Substitutions in a nanobody directed at a YokE-like PH domain protein

The target was a YokE-like PH domain-containing protein from Macrococcus, possibly a single domain of it: MGQFRKISSEELFPTEQLGPEIEGTVLFPTPNGMSELQGAYIATSERLFMNVDMGERVYERVVGMHEIHGAASEEDTLTITFDIGPIKMVNLNIEDLRVFTDFLQSYIK

The starting binder was a nanobody (VHH): QLQLVESGGGLVQAGGSMRLSCAASGTIDQMRMGWHRQAPGKQRELVAHIQLGNTDYDDSVKGRFTISRDNTKNTVYLQMNSLKVEDTAVYYCAALDPYDWFTRPYPEFYWGQGTQVTVSS

Predicted complex (target, then binder):
């Protein structure tokens, strides 16, 4: 497993609260088709930090909670909907999934 | 370098129907495809988009417009029904690569040259 970074307190805005993390397999649309990529997400009260291992490197995309259109879970799958559509993470620990999904739903509108 | 070419625009009476087509020079299977429009003196606005079978529409066109695509022809369609004078605009086809969205700070859209739709009363 690649090493995904952590968030230090210095990166948080003054009112921002660090939330849960989750790791799993991201089903990502690439130019070569749908790919199964290792990823890790860290949520805060204001942002979602998405890290995905794209092969050549780990990429990080950070979005504000206002950029997330929905979050839902089913079985061991997390689906988060962005401007580009839904992105799924699968093979998740069920307890981690519930905690992460509840956190996201409490901060997105 | 993906190229997009719109067709199907023209003059139509209010209440009429029209279908726009957007032919892509390459595969669009995994891309977010969309239609935007720009009325005279206004900013370009999103009308509809489609990615992996998921569609979304601006409130002003819901129930009247339908976006669809045929990946075997690398073509996206916009079926426009119950047209109103306010739908008059240049309509642009656009594509956004989810990989670029994730990996770039300012993801770039591919744009067509546009096709004029004029709705007369």
């Amino acid at each position: 497993m690649g090493q995904f970074r952590k968030i230090s307190s210095e990166e948080l805005f003054p009112t921002e609260q660090l939330g849960p993390e989750i790791e799993g397999t991201v089903l990502f649309p690439t130019p070569n088709g749908m790919s199964e990529l290792q990823g890790a997400y860290i949520a805060t009260s204001e942002r979602l930090f998405m890290n995905v291992d794209m092969g050549e490197r780990v990429y990080e995309r950070v979005v504000g909670m206002h950029e997330i259109h929905g979050a839902a879970s089913e079985e061991d799958t997390l689906t988060i909907t962005f401007d580009i559509g839904p992105i799924k993470m699968v093979n998740l620990n069920i307890e981690d999934l519930r905690v992460f999904t509840d956190f996201l739903q409490s901060y997105i509108k | 370098q993906l190229q997009l070419v719109e067709s199907g625009g023209g003059l139509v009476q209010a209440g009429g129907s029209m279908r726009l087509s957007c032919a892509a020079s390459g595969t669009i299977d995994q891309m977010r495809m969309g239609w935007h429009r720009q009325a005279p003196g206004k900013q370009r606005e999103l009308v509809a988009h489609i990615q992996l079978g998921n569609t979304d529409y601006d409130d002003s066109v819901k129930g009247r417009f339908t976006i669809s695509r045929d990946n075997t022809k690398n073509t996206v369609y916009l079926q426009m029904n119950s047209l109103k004078v306010e739908d008059t605009a240049v309509y642009y086809c656009a594509a956004l690569d989810p990989y670029d969205w994730f990996t770039r700070p300012y993801p770039e859209f591919y744009w067509g040259q546009g096709t004029q739709v004029t709705v007369s009363s």

The site was a largely hydrophobic stretch of target strands, including F28, M50, V52, Y59, R61 and V63, bordered by loops carrying P31, M54, E56 and F82 to G85. The nanobody met it mainly through CDR3, with CDR1 and CDR2 also making contact. Residues are numbered sequentially along each chain, not by an antibody scheme. All structures, and all verdicts on whether a substitution strengthened or weakened binding, came from computation rather than measurement. Each round altered the parent, meaning the best design so far.

Round 1 tested N54V in CDR2, where the asparagine only grazed target P86. The variant ranked about level with the parent, which was retained. The valine made no lasting contact, suggesting that this position contributed little.

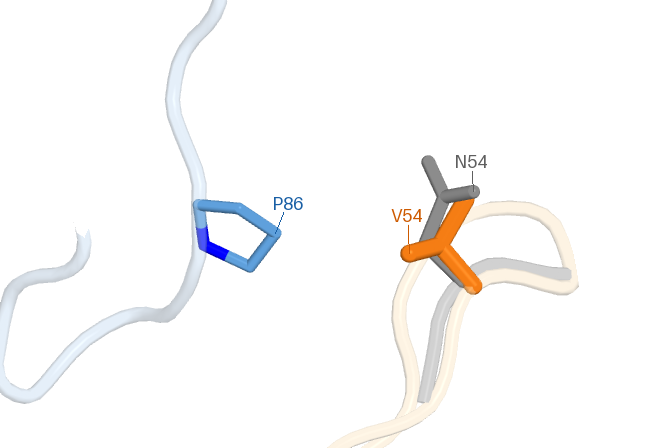
N54V near target P86, with the old binder laid onto the new pose, the old side chain in gray, the new one in orange and the target in blue. Dashes in these pictures mark polar contacts in a single prediction; a bond that most other predictions lack is treated as absent in the text.

In round 2, F102Y added a hydroxyl to a CDR3 ring that sat among target F28, M50, V52, M54, Y59 and R61. Predicted affinity was far lower. The variant could not be placed reliably, possibly because this mostly nonpolar pocket offered a buried hydroxyl no partner.

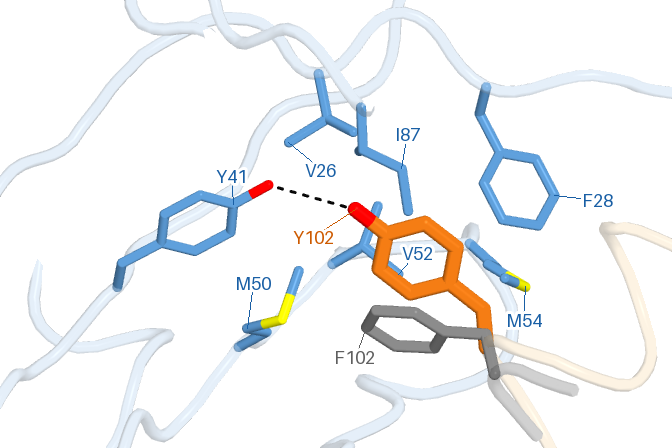
F102Y among target F28, Y41, M50, V52 and M54.

Round 3 made T103L at the next CDR3 position, where threonine rested against target Y59. The design ranked far lower. No dependable pose emerged, and the longer leucine may have been too bulky for the space.

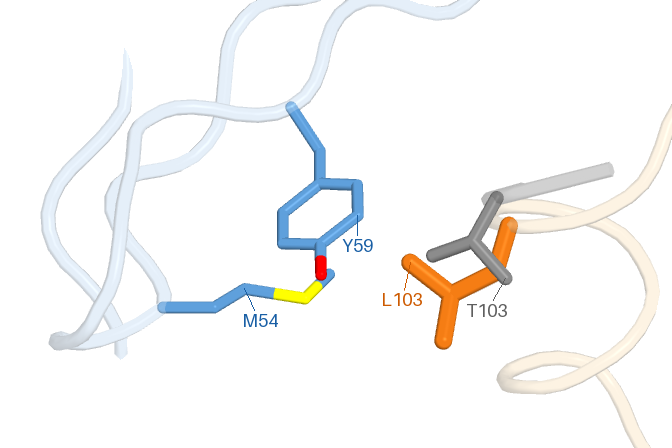
T103L beside target M54 and Y59.

D97R, in round 4, reversed the charge of a CDR3 residue that merely brushed target P31. The modelled interaction became much weaker, with no well-defined complex. So marginal a contact does not explain the loss, although the aspartate may have helped to shape the loop.

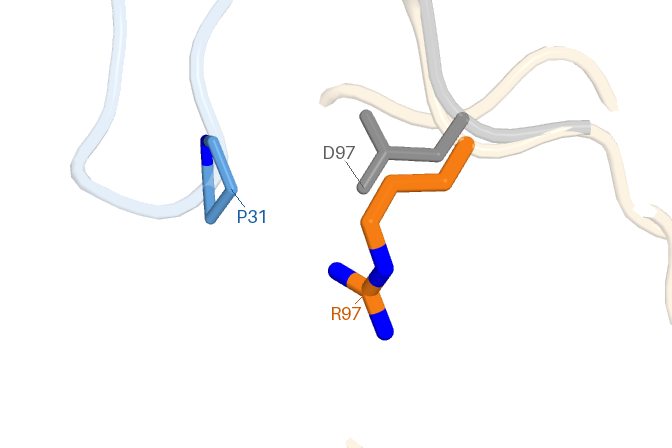
D97R near target P31, with the variant laid onto the parent's pose.

Round 5 introduced Y99N in CDR3. The tyrosine had lain against target P31 and M54 and hydrogen-bonded to target E56. The substitution was predicted to be very harmful, and it left the pose uncertain. Asparagine was probably too short to bridge these loops.

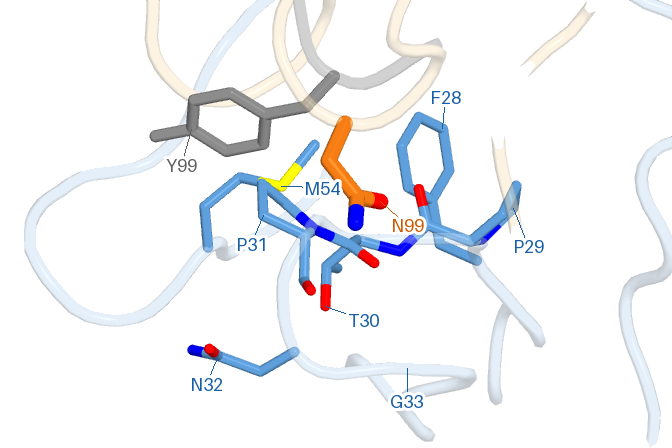
Y99N with target F28 to G33 and M54, the variant superposed on the parent's pose.

Round 6 brought W101Y to CDR3, where the tryptophan contacted target R61, V63, F82 and I84 and its backbone hydrogen-bonded to R61. This variant fell far down the ranking. Its placement was unreliable, but a smaller ring with a polar tip would plausibly cover the hydrophobic patch less well.

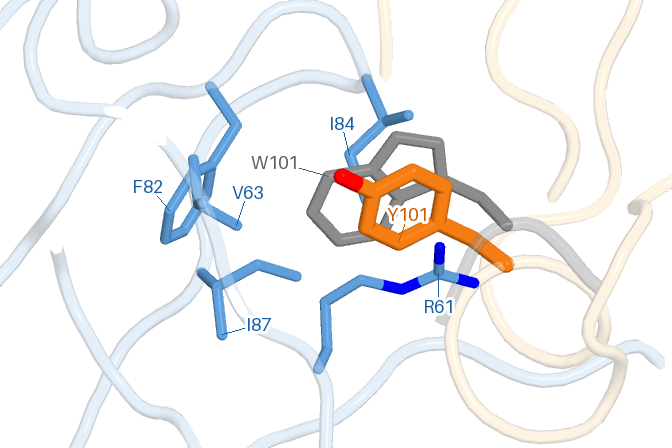
W101Y with target R61, V63, F82, I84 and I87.

In round 7, T103Q replaced the binder threonine lying on target Y59 with a longer polar side chain. Predicted affinity dropped sharply, and no convincing pose was found. Since leucine had fared similarly, size or shape seemed to matter more than polarity.

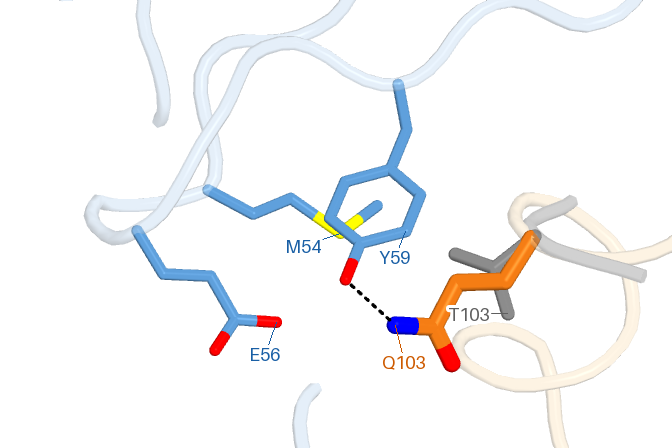
T103Q near target M54, E56 and Y59.

Round 8 tested Y99E, exchanging the binder ring that touched target P31, M54 and E56 for an acid. The modelled interaction was far weaker and its geometry unresolved. Besides giving up aromatic packing, glutamate may have been repelled by target E56.

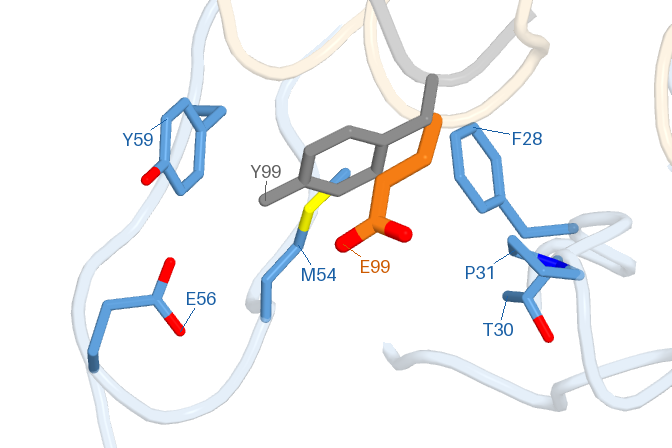
Y99E with target P31, M54, E56 and Y59.

W101F, in round 9, put a plain phenyl ring in place of the binder indole that spanned target R61, V63, F82 and I84. It ranked far below the parent and gave no trustworthy pose. Together with W101Y, this suggested that the patch needed the full size of tryptophan and that aromatic character alone was insufficient.

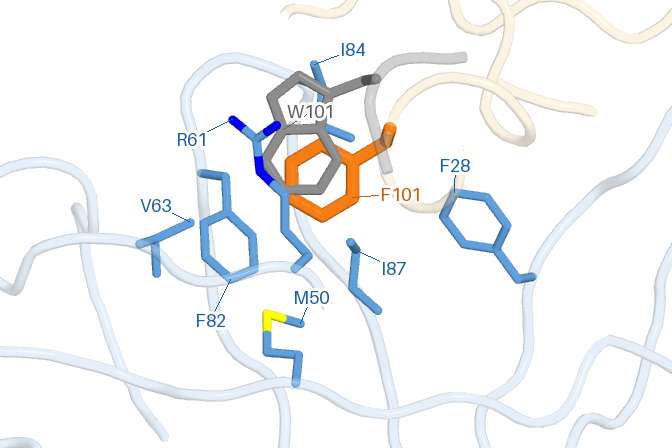
W101F among target M50, R61, V63, F82 and I84.

Round 10 made P98L in CDR3, where proline leaned on target P29. The change was predicted to be harmless but no improvement, so it was not kept. Leucine reached target F28 and I87 as well as P29. Binder R32 traded its hydrogen bond to the target backbone at D83 for bonds at I84 and P86, and binder Q51 met target P29, while binder Q30 lost target P29 and G33. Gains and losses apparently cancelled.

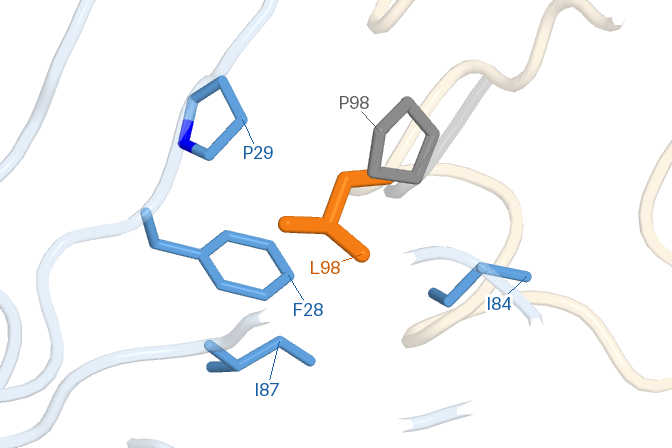
P98L with target F28, P29, I84 and I87.

In round 11, R32S shortened the CDR1 residue that hydrogen-bonded to the backbone of target D83. Predicted affinity was essentially unchanged, and the parent stayed. Serine touched target I84 and bonded to its backbone. Binder H49 did likewise and also met target G85, while binder Q30 left target P29. The new contacts may have compensated for the arginine.

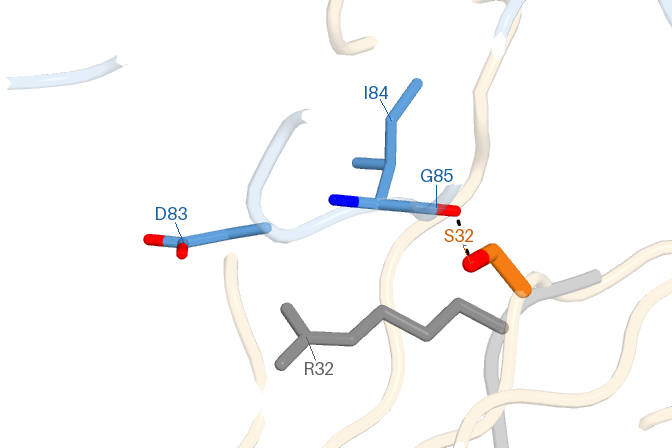
R32S beside target D83, I84 and G85.

Round 12 tested F102D at the binder ring enclosed by target F28, M50, V52 and their neighbours. The variant ranked far lower and could not be positioned with confidence. A short carboxylate would probably leave the pocket unfilled and be costly to strip of water.

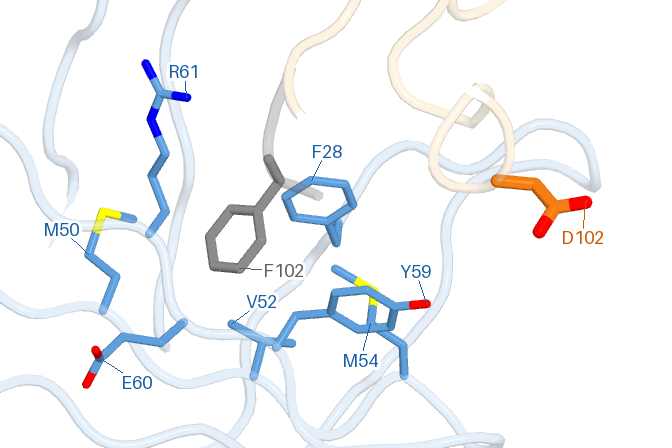
F102D among target F28, M50, V52 and R61, with the variant laid onto the parent's pose.

With T103Y, round 13 placed an aromatic ring where the binder threonine met target Y59. The modelled interaction weakened greatly. There was no reliable pose to show ring stacking, and crowding was again a plausible cause.

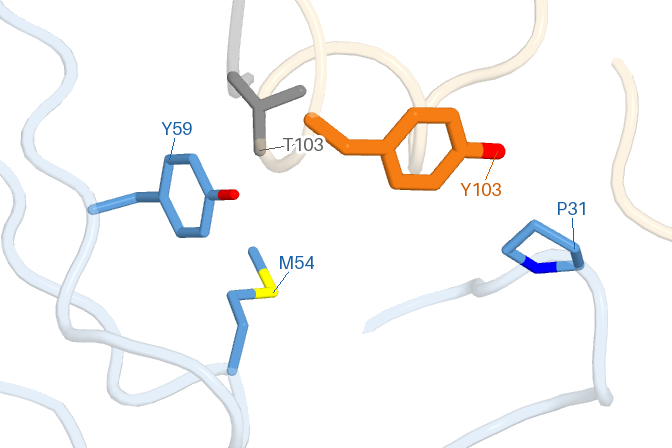
T103Y near target P31, M54 and Y59, the variant overlaid on the parent's pose.

Round 14 made F102K, bringing a positive charge to the binder position that filled the pocket between target F28 and Y59. This was predicted to be strongly harmful, and the binding mode was unclear. With a hydroxyl and both charges disfavored, the pocket appeared to require a nonpolar occupant.

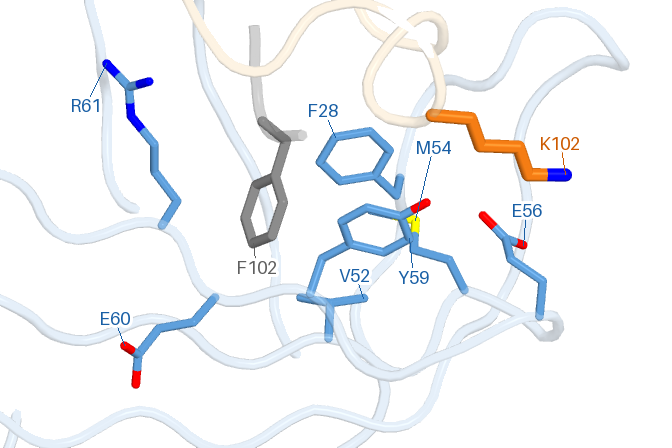
F102K among target F28, V52, E56 and Y59, with the variant laid onto the parent's pose.

In round 15, Y99L substituted an aliphatic side chain for the binder tyrosine contacting target P31, M54 and E56. Predicted affinity was lower, though the drop was smaller than with asparagine or glutamate. The pose was again uncertain. Leucine may have preserved some hydrophobic packing, but its side chain could not hydrogen-bond to target E56.

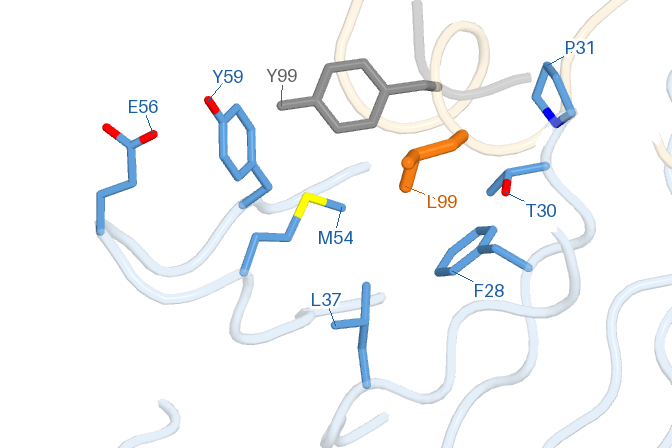
Y99L with target T30, P31, M54 and E56.

Round 16 introduced D29N in CDR1, where the aspartate had no consistent contact with the target. The variant ranked higher and became the parent. Asparagine hydrogen-bonded to the backbone of target P31, and binder Q30 gained contact with that proline while losing target G33. The likely reason was that an amide can donate a hydrogen bond to a backbone carbonyl, which a carboxylate cannot.

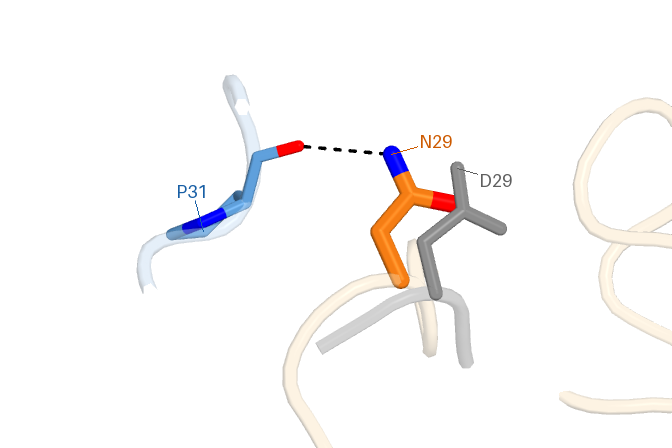
D29N beside target P31.

Round 17 added Q51S in CDR2 of this parent, whose glutamine lay against target I84 and bonded to its backbone. The modelled interaction grew stronger, and the substitution was carried forward with D29N. Serine only skimmed target D83, I84 and G85, so its own contacts did not explain the gain. Elsewhere, binder Q30 exchanged packing on target T30 and P31 for contact with G33 and a hydrogen bond to the M34 backbone, and binder Y99 reached target T30. A shorter side chain may have let the nanobody settle more favorably.

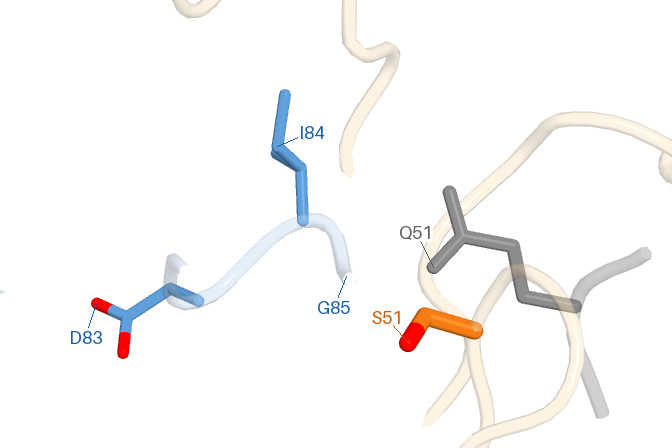
Q51S next to target D83, I84 and G85.

In round 18, S51T added a methyl group to the binder serine that lightly touched target D83 to G85. Predicted affinity rose, making this variant the parent. Threonine packed against target I84 and G85, with no contact changes elsewhere. It probably filled a small gap without restoring the length of glutamine.

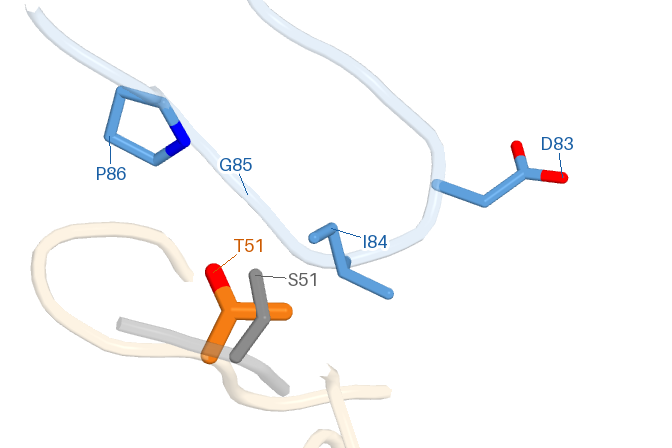
S51T with target D83, I84, G85 and P86.

Round 19 tested T103M, at a binder threonine that by then contacted both target M54 and Y59. The design ranked lower and was set aside. Methionine kept only the Y59 contact, and binder Y99 lost its hydrogen bond to target E56. Binder L52 and Y99 gained contacts with target P86 and F28, respectively, and the backbone of binder R104 bonded to target R61, but these apparently did not compensate. As with the other replacements here, added bulk may have disturbed the seating of CDR3.

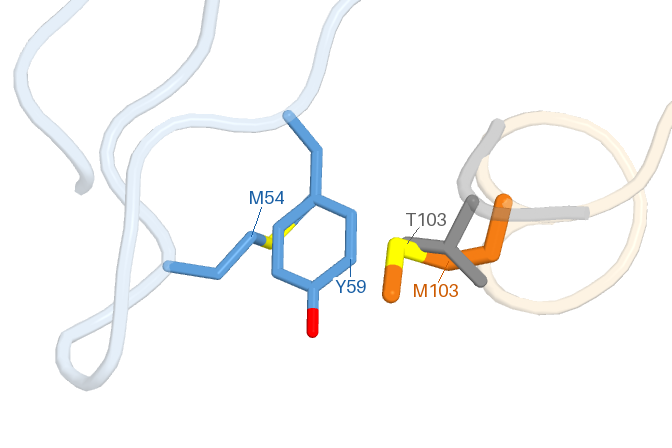
T103M beside target M54 and Y59.

The best design was that of round 18, which carried D29N and Q51T relative to the start, ranked far above it and had a confidently predicted interface: QLQLVESGGGLVQAGGSMRLSCAASGTINQMRMGWHRQAPGKQRELVAHITLGNTDYDDSVKGRFTISRDNTKNTVYLQMNSLKVEDTAVYYCAALDPYDWFTRPYPEFYWGQGTQVTVSS

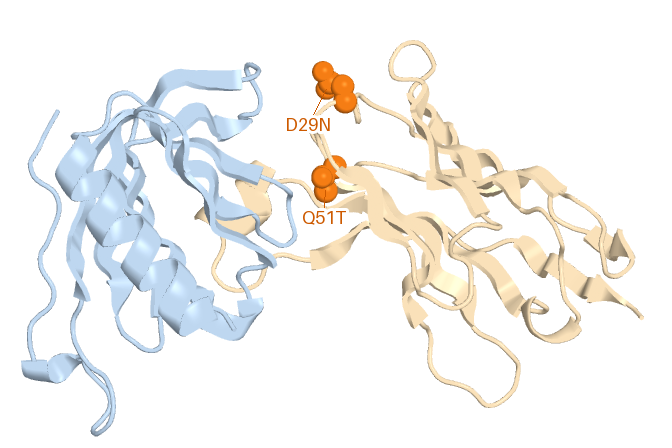
The whole final complex, with the target in pale blue, the binder in pale orange and the side chains changed by D29N and Q51T as orange spheres.

Against this target, the predictions favored an interface carried by three aromatic residues in CDR3. Binder F102 supplied a nonpolar ring for the pocket around target F28, M50 and V52. Binder W101 spread a large indole across target R61, V63, F82 and I84, and binder Y99 combined packing on target P31 and M54 with a hydrogen bond to E56. Beside them, the compact binder T103 was preferred to every larger residue tried.

Outside that core, the predictions favored a neutral hydrogen-bond donor at binder position 29, although its bond to target P31 was not among the final design's steady contacts. At binder position 51 they favored a small side chain, best of all threonine, against target I84 and G85. Binder positions 32, 54 and 98 each tolerated the one substitution tested. The binder changes to avoid were polar or charged groups at 102, smaller rings at 101, loss of the tyrosine at 99, extra bulk at 103 and arginine at 97.